The surface this nanobody comes to cover on HypA, a hydrogenase maturation factor, centers on a helix near the start of the chain. Beside it lie part of another helix, the loop that follows, and a bit of strand.

Target sequence: MHELSIVLNIIDIAESEAVKAGAVAVKRIELDIGKLSTVEPMAFDFAWKQAVRSTMLEHAERVTNYVSGKGRCTECGTVFGMNELYDPCPACGSFLSEVIEGRELQVKSINIDS

Starting nanobody: QVQLVESGGGMVQPGGSLRLSCAASGFTFGDYSMSWVRRAPGKGPEWVSTIARITRRLSYAESVEGRFTISRDNAKNTLYLQMNSLKPEDTALYYCAKHEVEGDDVTPLYWGQGTQVTVSS

Predicted starting complex, target first:
């Protein structure tokens, strides 16, 4: 449900923007998806292939940027790579951190030129 | 507040027909794209059909194209799925889904409770 819901919303956003620009099709769409967003790439790809049929995005090139997780420890200030939410700080062991990258779920750009 | 209530599921033999309904309330129905999604036992969710608010386009998964028809009645705030020539592989829990279109953020869809469709001989 999670990946399919995201895909359906992306198609709505992209079609809305394409119609505002007077286009009939989307040529290319670029997405930013954070690795900490709990989106599974294979499930996302499967949902995308199914849902884009007969839409303005059916033949669009999709570029998906998977953004690596990055946190900042609130106890010691160390900036570190995060693979999962709640990864401990590697310097001090604290579980208290602020996620500064890796939660993106957004349409970065849409290209409608033929 | 937002409510989606699916109905019309049941048991049918292969080749039979069913019409699903989704009664919507708590939002301006005609302003939103709507979808049907299904989930077979032990499988992940599968998109079935969408009726787009902006382009008014009807779209279908390849597995149901030519057999299923999505429609809406904005006066009755109701989404429909006419299912013909049903096959055992159509057995699933069918969900009505309301799209979200606010802002630049990708927001999850709102889902109903689902209605069971069982196709068996």

The structures and outcomes here all come from computer prediction, and none from experiment. Residues are numbered sequentially along each chain, not by an antibody scheme. Every replacement is in the binder, in its loops CDR1, CDR2 and CDR3, and each round starts from the best design so far.

## Round 1: Arg57 and Glu100

The starting design has no reliable docking position, so its contacts are unknown. Is glutamine in place of Arg57 (CDR2), with threonine in place of Glu100 (CDR3), a downgrade? No, it is predicted to be a lateral move. The binder still finds no clear position, and the starting design stays.

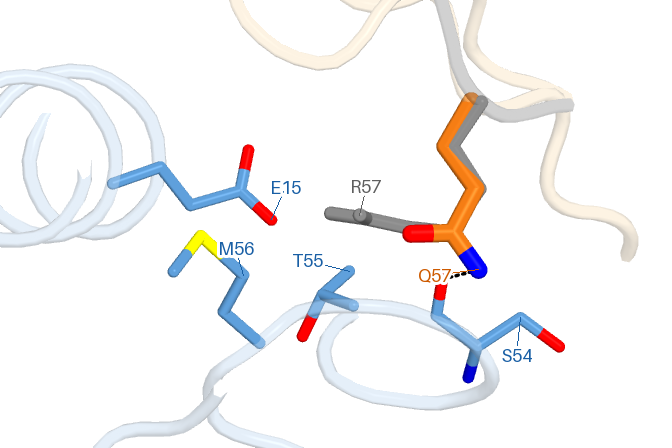
Glutamine (orange) in place of Arg57 (gray), with target Glu15, Ser54, Thr55 and Met56 in blue. The close-ups each come from a single predicted structure, whose polar contacts are dashed; only those that persist from model to model count as bonds in the text.

## Round 2: Ser35 and Ala52

Is predicted binding gained or reduced with leucine in place of Ser35 (CDR1) and serine in place of Ala52 (CDR2)? Reduced. Neither design docks convincingly, so contacts cannot say why.

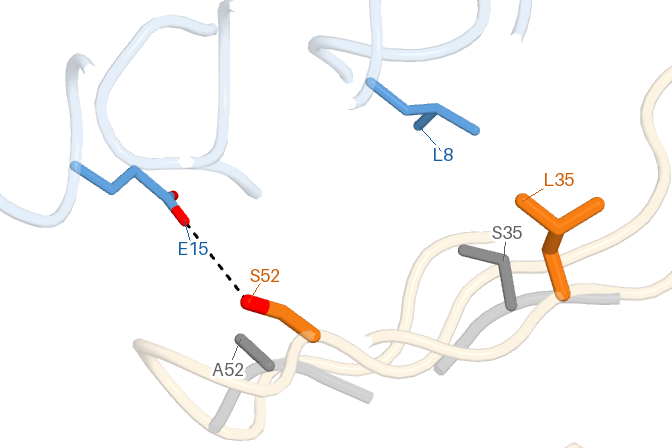
Leucine in place of Ser35 and serine in place of Ala52, with target Leu8 and Glu15.

## Round 3: His99 and Pro108

With lysine in place of His99 and tyrosine in place of Pro108, both in CDR3, does modelled binding match, exceed or fall short of the start? It falls short. Placement remains too uncertain to suggest a cause.

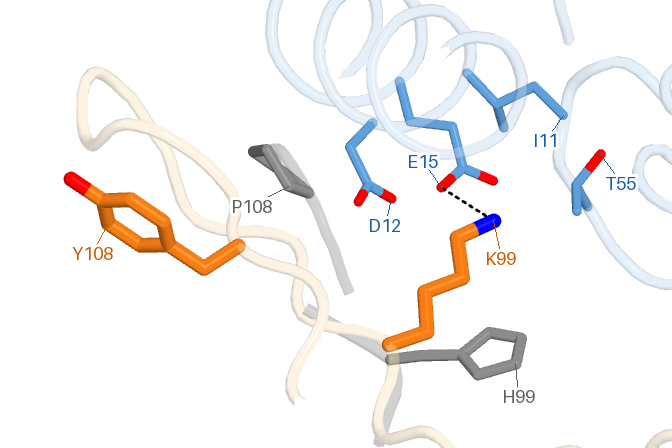
Lysine in place of His99 and tyrosine in place of Pro108, with the old binder overlaid on the new pose by target Ile11, Asp12 and Glu15.

## Round 4: Ala52 and Asp104

How would tryptophan in place of Ala52 and leucine in place of Asp104 (CDR3) change engagement with the target? They strengthen predicted engagement greatly, and this becomes the best design so far.

The binder now settles, with Trp52 against target Leu8, Ile11, Asp12 and Thr55, and Leu104 against target Glu17. The broad ring plausibly covers a greasy patch that alanine cannot, while losing Asp104 may ease repulsion from Glu17. Either could drive the gain.

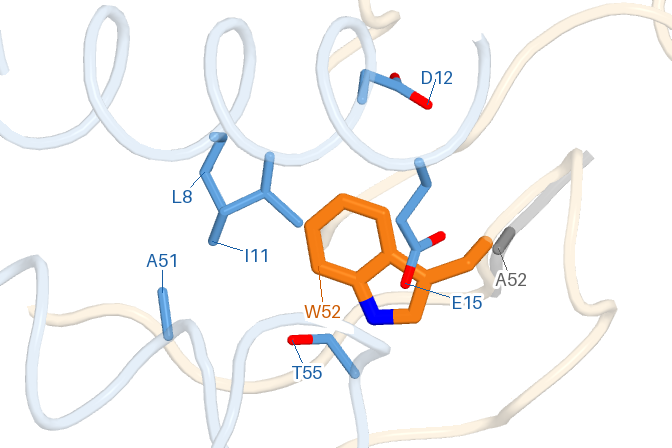
Tryptophan in place of Ala52, with target Leu8, Ile11, Asp12 and Thr55.

## Round 5: Ser33 and Arg53

Target Asp12 has a hydrogen bond with binder Ser33 (CDR1) and a salt bridge with binder Arg53 (CDR2). Do lysine in place of Ser33 and histidine in place of Arg53 improve or worsen predicted binding? They worsen it sharply.

Lys33 pairs with target Asp12 and Glu15, but His53 has no lasting contact, and Trp52 leaves target Leu8, Ile11 and Asp12. New salt bridges apparently cannot repay those losses.

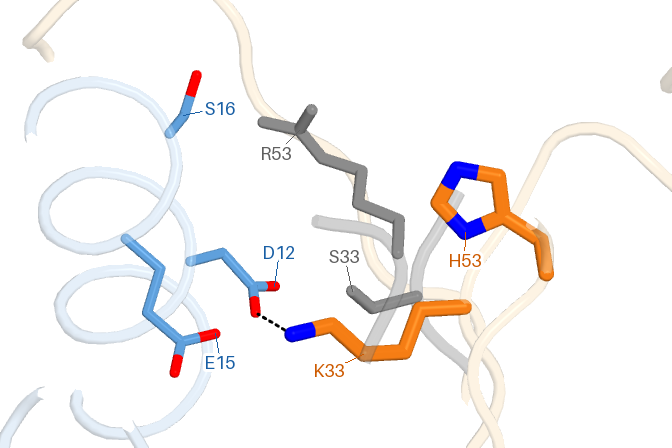
Lysine in place of Ser33 and histidine in place of Arg53, with target Asp12, Glu15 and Ser16.

## Round 6: His99 and Leu104

His99 rests on target Leu8 and Asp12 and hydrogen-bonds to the latter, while Leu104 meets target Glu17. Is arginine in place of His99, with valine in place of Leu104, likely to hurt? Yes, the prediction is much worse. The binder loses its defined position, perhaps because arginine is too long for histidine's spot, though valine may contribute.

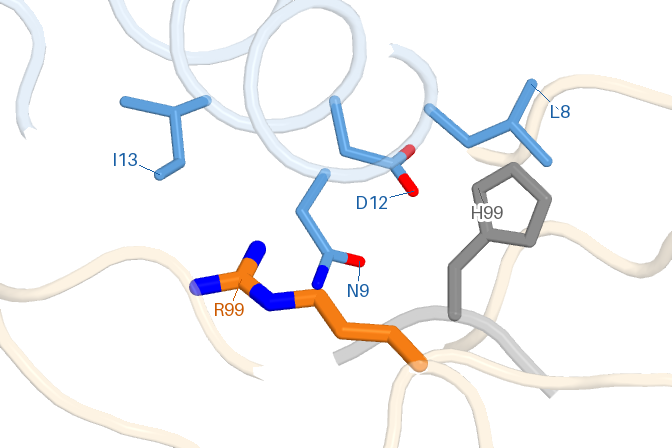
Arginine in place of His99, with target Leu8, Asn9, Asp12 and Ile13.

## Round 7: Ser59 and His99

Ser59 (CDR2) only grazes target Arg53 and Ser54. Is tyrosine in place of Ser59, with isoleucine in place of His99, a downgrade? Yes, a large predicted one, and docking again becomes uncertain. Isoleucine cannot make histidine's hydrogen bond to target Asp12, and tyrosine may crowd the target's loop.

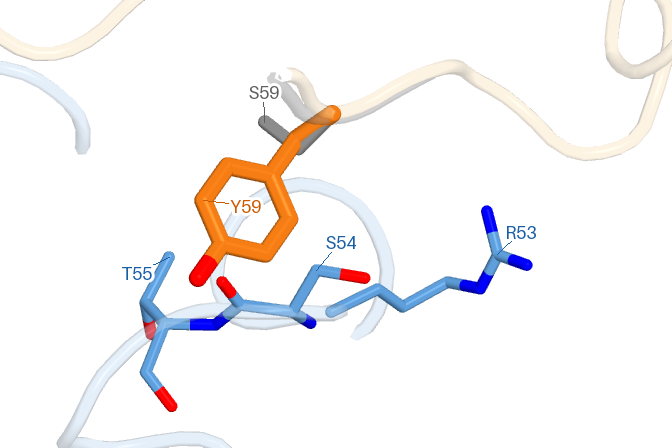
Tyrosine in place of Ser59, overlaid on the earlier pose by target Arg53, Ser54 and Thr55.

## Round 8: Ile54 and Leu104

Ile54 (CDR2) lies against target Ser16 and Val19, and Leu104 against target Glu17. Is binding gained or reduced with aspartate in place of Ile54 and arginine in place of Leu104? Neither: it is predicted to be about the same, so the round 4 design stays.

Arg104 forms a salt bridge with target Glu17 and hydrogen bonds to the backbone of target Val107 and Lys108. However, Asp54 sits near the like charge of target Asp12, which loses its bridge to binder Arg53. These effects may cancel.

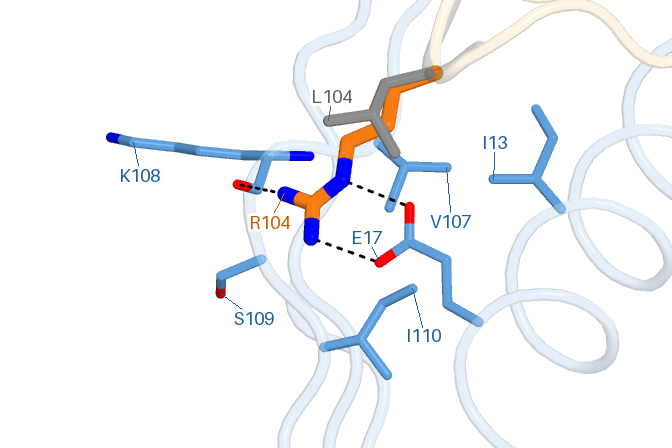
Arginine in place of Leu104, with target Glu17, Val107 and Lys108.

## Round 9: Thr55 and Val106

Binder Thr55 (CDR2) touches target Met56. Val106 (CDR3) nestles among target Ile6, Asn9, Ile10 and Leu105, with a backbone hydrogen bond to the last. Do methionine in place of Thr55 and leucine in place of Val106 retain predicted binding? No, the variant falls short.

Met55 has no stable partner, and Leu106 gives up both target Ile6 and the backbone bond. The larger side chains probably fit less well.

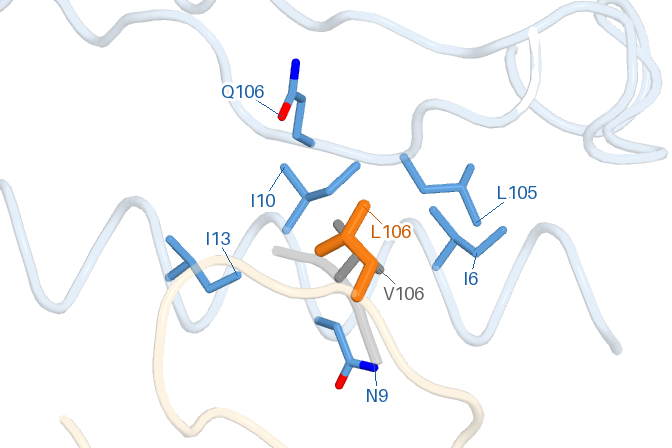
Leucine in place of Val106, with target Ile6, Asn9, Ile10 and Leu105.

## Round 10: Ile54 and Asp105

Ile54 contacts target Ser16 and Val19, while Asp105 (CDR3) skims target Asn9, Ile13, Leu105 and Gln106. How would glutamate in place of Ile54 and arginine in place of Asp105 change engagement? They strengthen it in the model, and both carry forward.

Glu54 lies against target Glu15 and Ser16, and Arg105 merely brushes target Asn9 and Ile13. These contacts do not explain the gain.

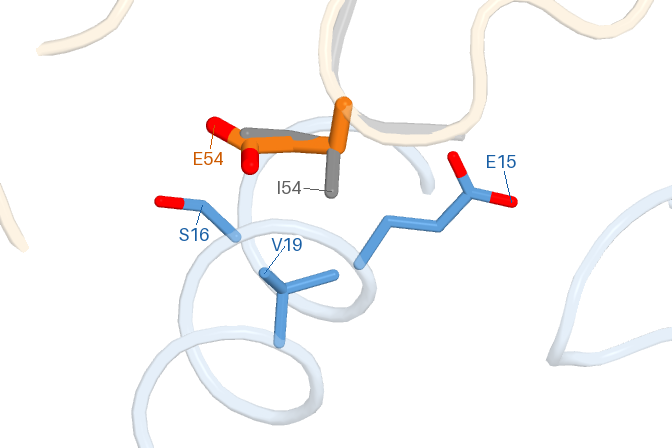
Glutamate in place of Ile54, with target Glu15, Ser16 and Val19.

## Round 11: Thr50 and Thr55

Binder Thr50 (CDR2) just reaches target Leu8, and binder Thr55 leans on target Met56. Does aspartate in place of each improve or worsen predicted binding? It worsens it greatly.

Asp50 still grazes Leu8, Asp55 loses Met56, and Trp52 parts from target Leu8 and Thr55. Charged groups likely suit these nonpolar neighbors poorly.

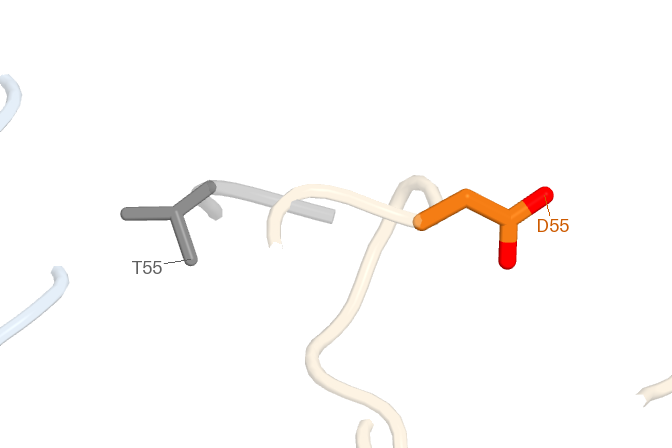
Aspartate in place of Thr55, with the old binder overlaid on the new pose and no target residue near enough to draw.

## Round 12: Thr55 and His99

Is it likely to hurt to put lysine in place of Thr55, beside target Met56, and leucine in place of His99, beside target Leu8 and Asp12? Yes, predicted binding suffers badly.

Lys55 holds no contact, and Leu99 keeps the packing but lacks the hydrogen bond. Filling histidine's space may not be enough, though lysine could share the blame.

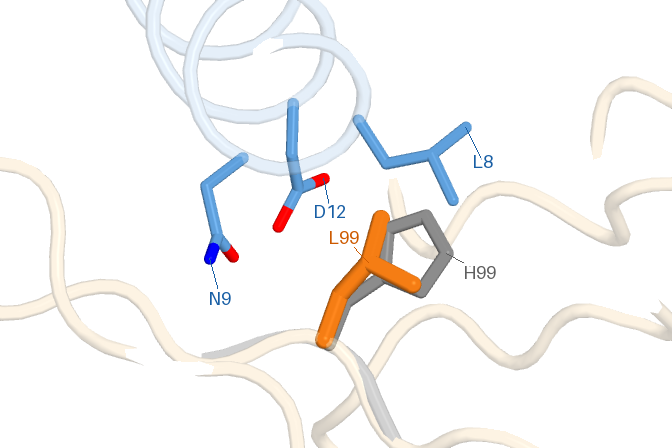
Leucine in place of His99, with target Leu8, Asn9 and Asp12.

## Round 13: Trp52 and Glu54

Trp52 covers the patch around target Leu8 and Ile11, and Glu54 meets target Glu15 and Ser16. Is arginine in place of each a downgrade? Yes, a steep one in the prediction.

Arg52 makes salt bridges with target Asp12 and Glu15, while Arg54 finds no regular partner. Matching charges seems a poor substitute for the ring's nonpolar contact.

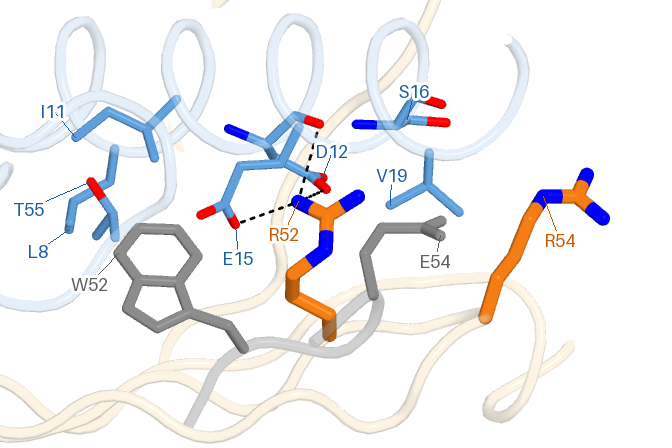
Arginine in place of both Trp52 and Glu54, with target Leu8, Ile11, Asp12, Glu15 and Ser16.

## Round 14: Glu54 and Pro108

Glu54 sits by target Glu15 and Ser16, and Pro108 scarcely reaches target Ser5. Is predicted binding gained or reduced with threonine in place of Glu54 and glycine in place of Pro108? Gained, and both are kept.

Thr54 rests on target Glu15 and Val19. Gly108's backbone hydrogen-bonds to target Asn9 as binder Glu100's lets go, and Val101 settles onto target Asn9 and Ile13. Glycine offers flexibility and a backbone NH that proline lacks, and threonine removes a negative charge beside Glu15. Either may help.

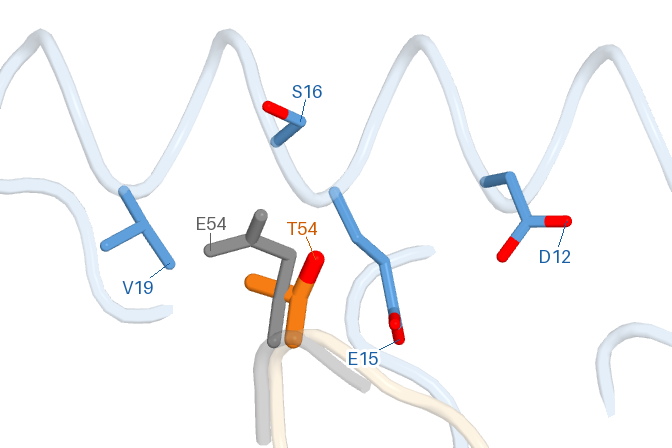
Threonine in place of Glu54, with target Asp12, Glu15, Ser16 and Val19.

## Round 15: Leu58 and Thr107

Leu58 (CDR2) brushes target Ser54, and the backbone of Thr107 (CDR3) hydrogen-bonds to target Asn9. With threonine in place of Leu58 and glycine in place of Thr107, does computed binding match, exceed or fall short of the best design so far? It exceeds it, and both carry forward.

Those contacts persist, and binder Val37 loses touch with target Leu4, so the gain has no evident explanation.

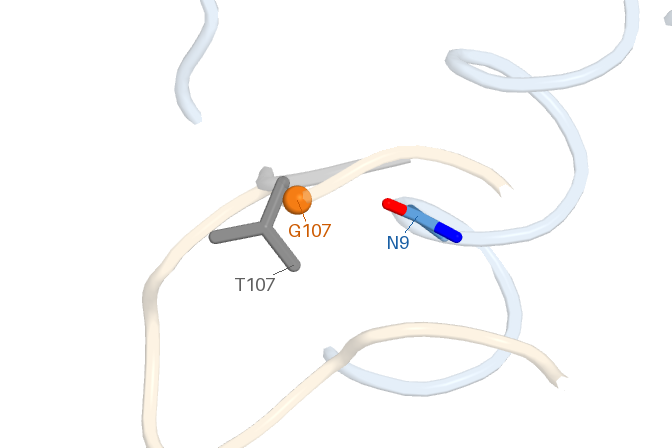
Glycine in place of Thr107, with target Asn9.

## Round 16: Trp52 and Thr58

Trp52 still spans target Leu8, Ile11, Asp12 and Thr55, and Thr58 skims target Ser54. How would phenylalanine in place of Trp52 and leucine in place of Thr58 change engagement? They are predicted to weaken it greatly.

Phe52 picks up target Glu15 but loses target Leu8, as does binder Leu109, and Leu58 has no lasting contact. The smaller ring may cover too little, although undoing the replacement at 58 could also matter.

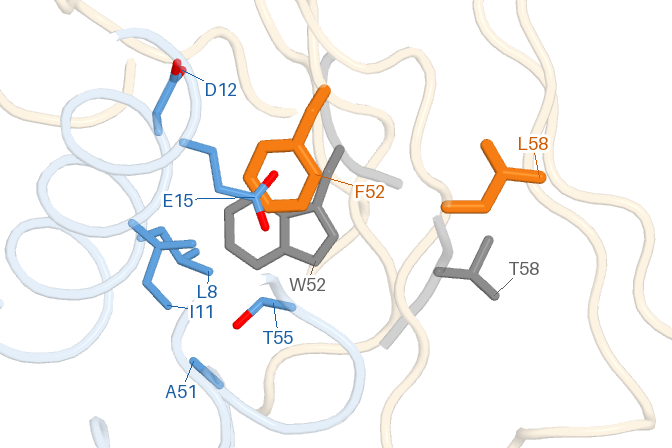
Phenylalanine in place of Trp52 and leucine in place of Thr58, with target Leu8, Ile11, Asp12, Glu15 and Thr55.

## Round 17: Arg53 and Gly107

Binder Arg53 pairs with target Asp12, and Gly107's backbone bonds to target Asn9. Do methionine in place of Arg53 and phenylalanine in place of Gly107 improve or worsen predicted binding? They make it far worse.

Phe107 keeps the backbone bond, but Met53 is left without a partner. The missing salt bridge is a plausible cause, yet round 8 loses it at no net cost, so bulk at 107 may count too.

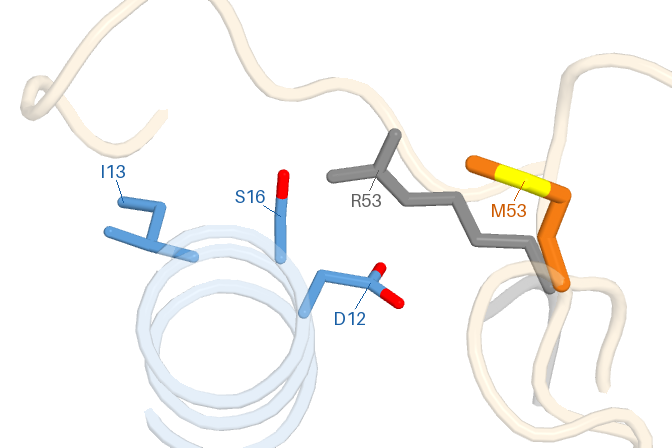
Methionine in place of Arg53, with target Asp12, Ile13 and Ser16.

## Round 18: Ser33 and Leu104

Ser33 hydrogen-bonds to target Asp12, and Leu104 touches target Glu17. Is isoleucine in place of each likely to hurt? Yes, the predicted loss is large, and no dependable docking position remains. Losing serine's small hydroxyl is a reasonable suspect, but the replacement at 104 cannot be cleared.

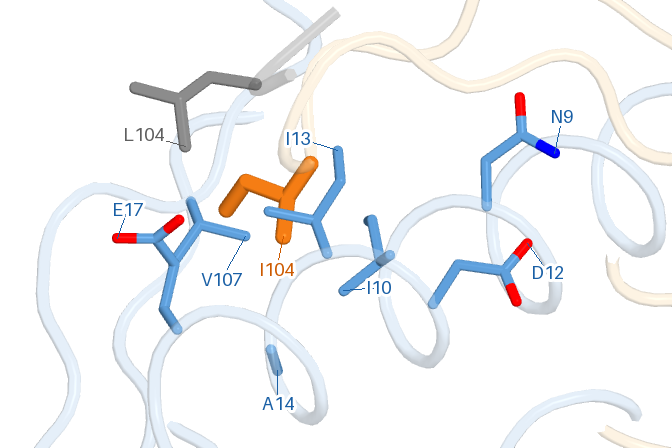
Isoleucine in place of Leu104, overlaid on the earlier pose by target Ile13, Glu17 and Val107.

## What HypA wants from a binder

The best design overall comes from round 15 and is predicted to bind far better than the start. It carries Trp52, Thr54, Thr58, Leu104, Arg105, Gly107 and Gly108.

Final sequence: QVQLVESGGGMVQPGGSLRLSCAASGFTFGDYSMSWVRRAPGKGPEWVSTIWRTTRRTSYAESVEGRFTISRDNAKNTLYLQMNSLKPEDTALYYCAKHEVEGLRVGGLYWGQGTQVTVSS

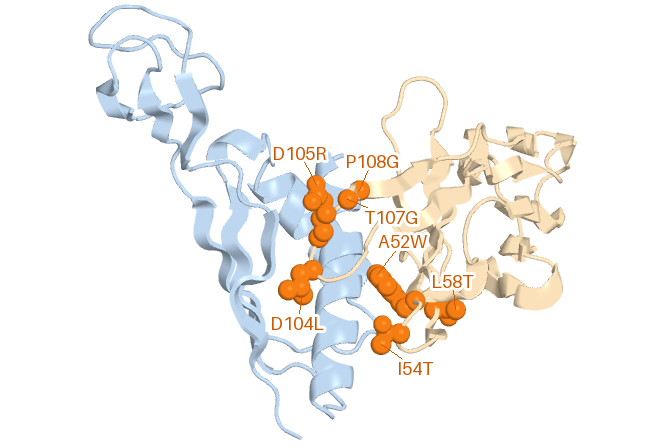
The final complex, with the target pale blue, the binder pale orange and side chains that differ from the start as orange spheres.

Replacements always come in pairs here, so preferences at single positions are inferences. The predictions favor a large aromatic at binder position 52, covering target Leu8 and Ile11. They also favor polar partners around target Asp12: a small hydroxyl at 33, arginine at 53 and histidine at 99.

In CDR3, the favored design sets compact Val101 and Val106 against the helix, Leu104 against target Glu17, and a glycine-rich backbone at 107 and 108 along target Asn9. Small, neutral threonines suit binder positions 54 and 55. The untested framework contributes too, with Trp47 on target Leu4 and Leu8, and Glu65 paired with target Arg53.

The predictions argue against shrinking or charging Trp52, replacing His99, enlarging Ser33, or putting long or charged side chains at binder position 55. Even on this acidic helix, variants that gain salt bridges while losing the tryptophan's packing are predicted to fare much worse.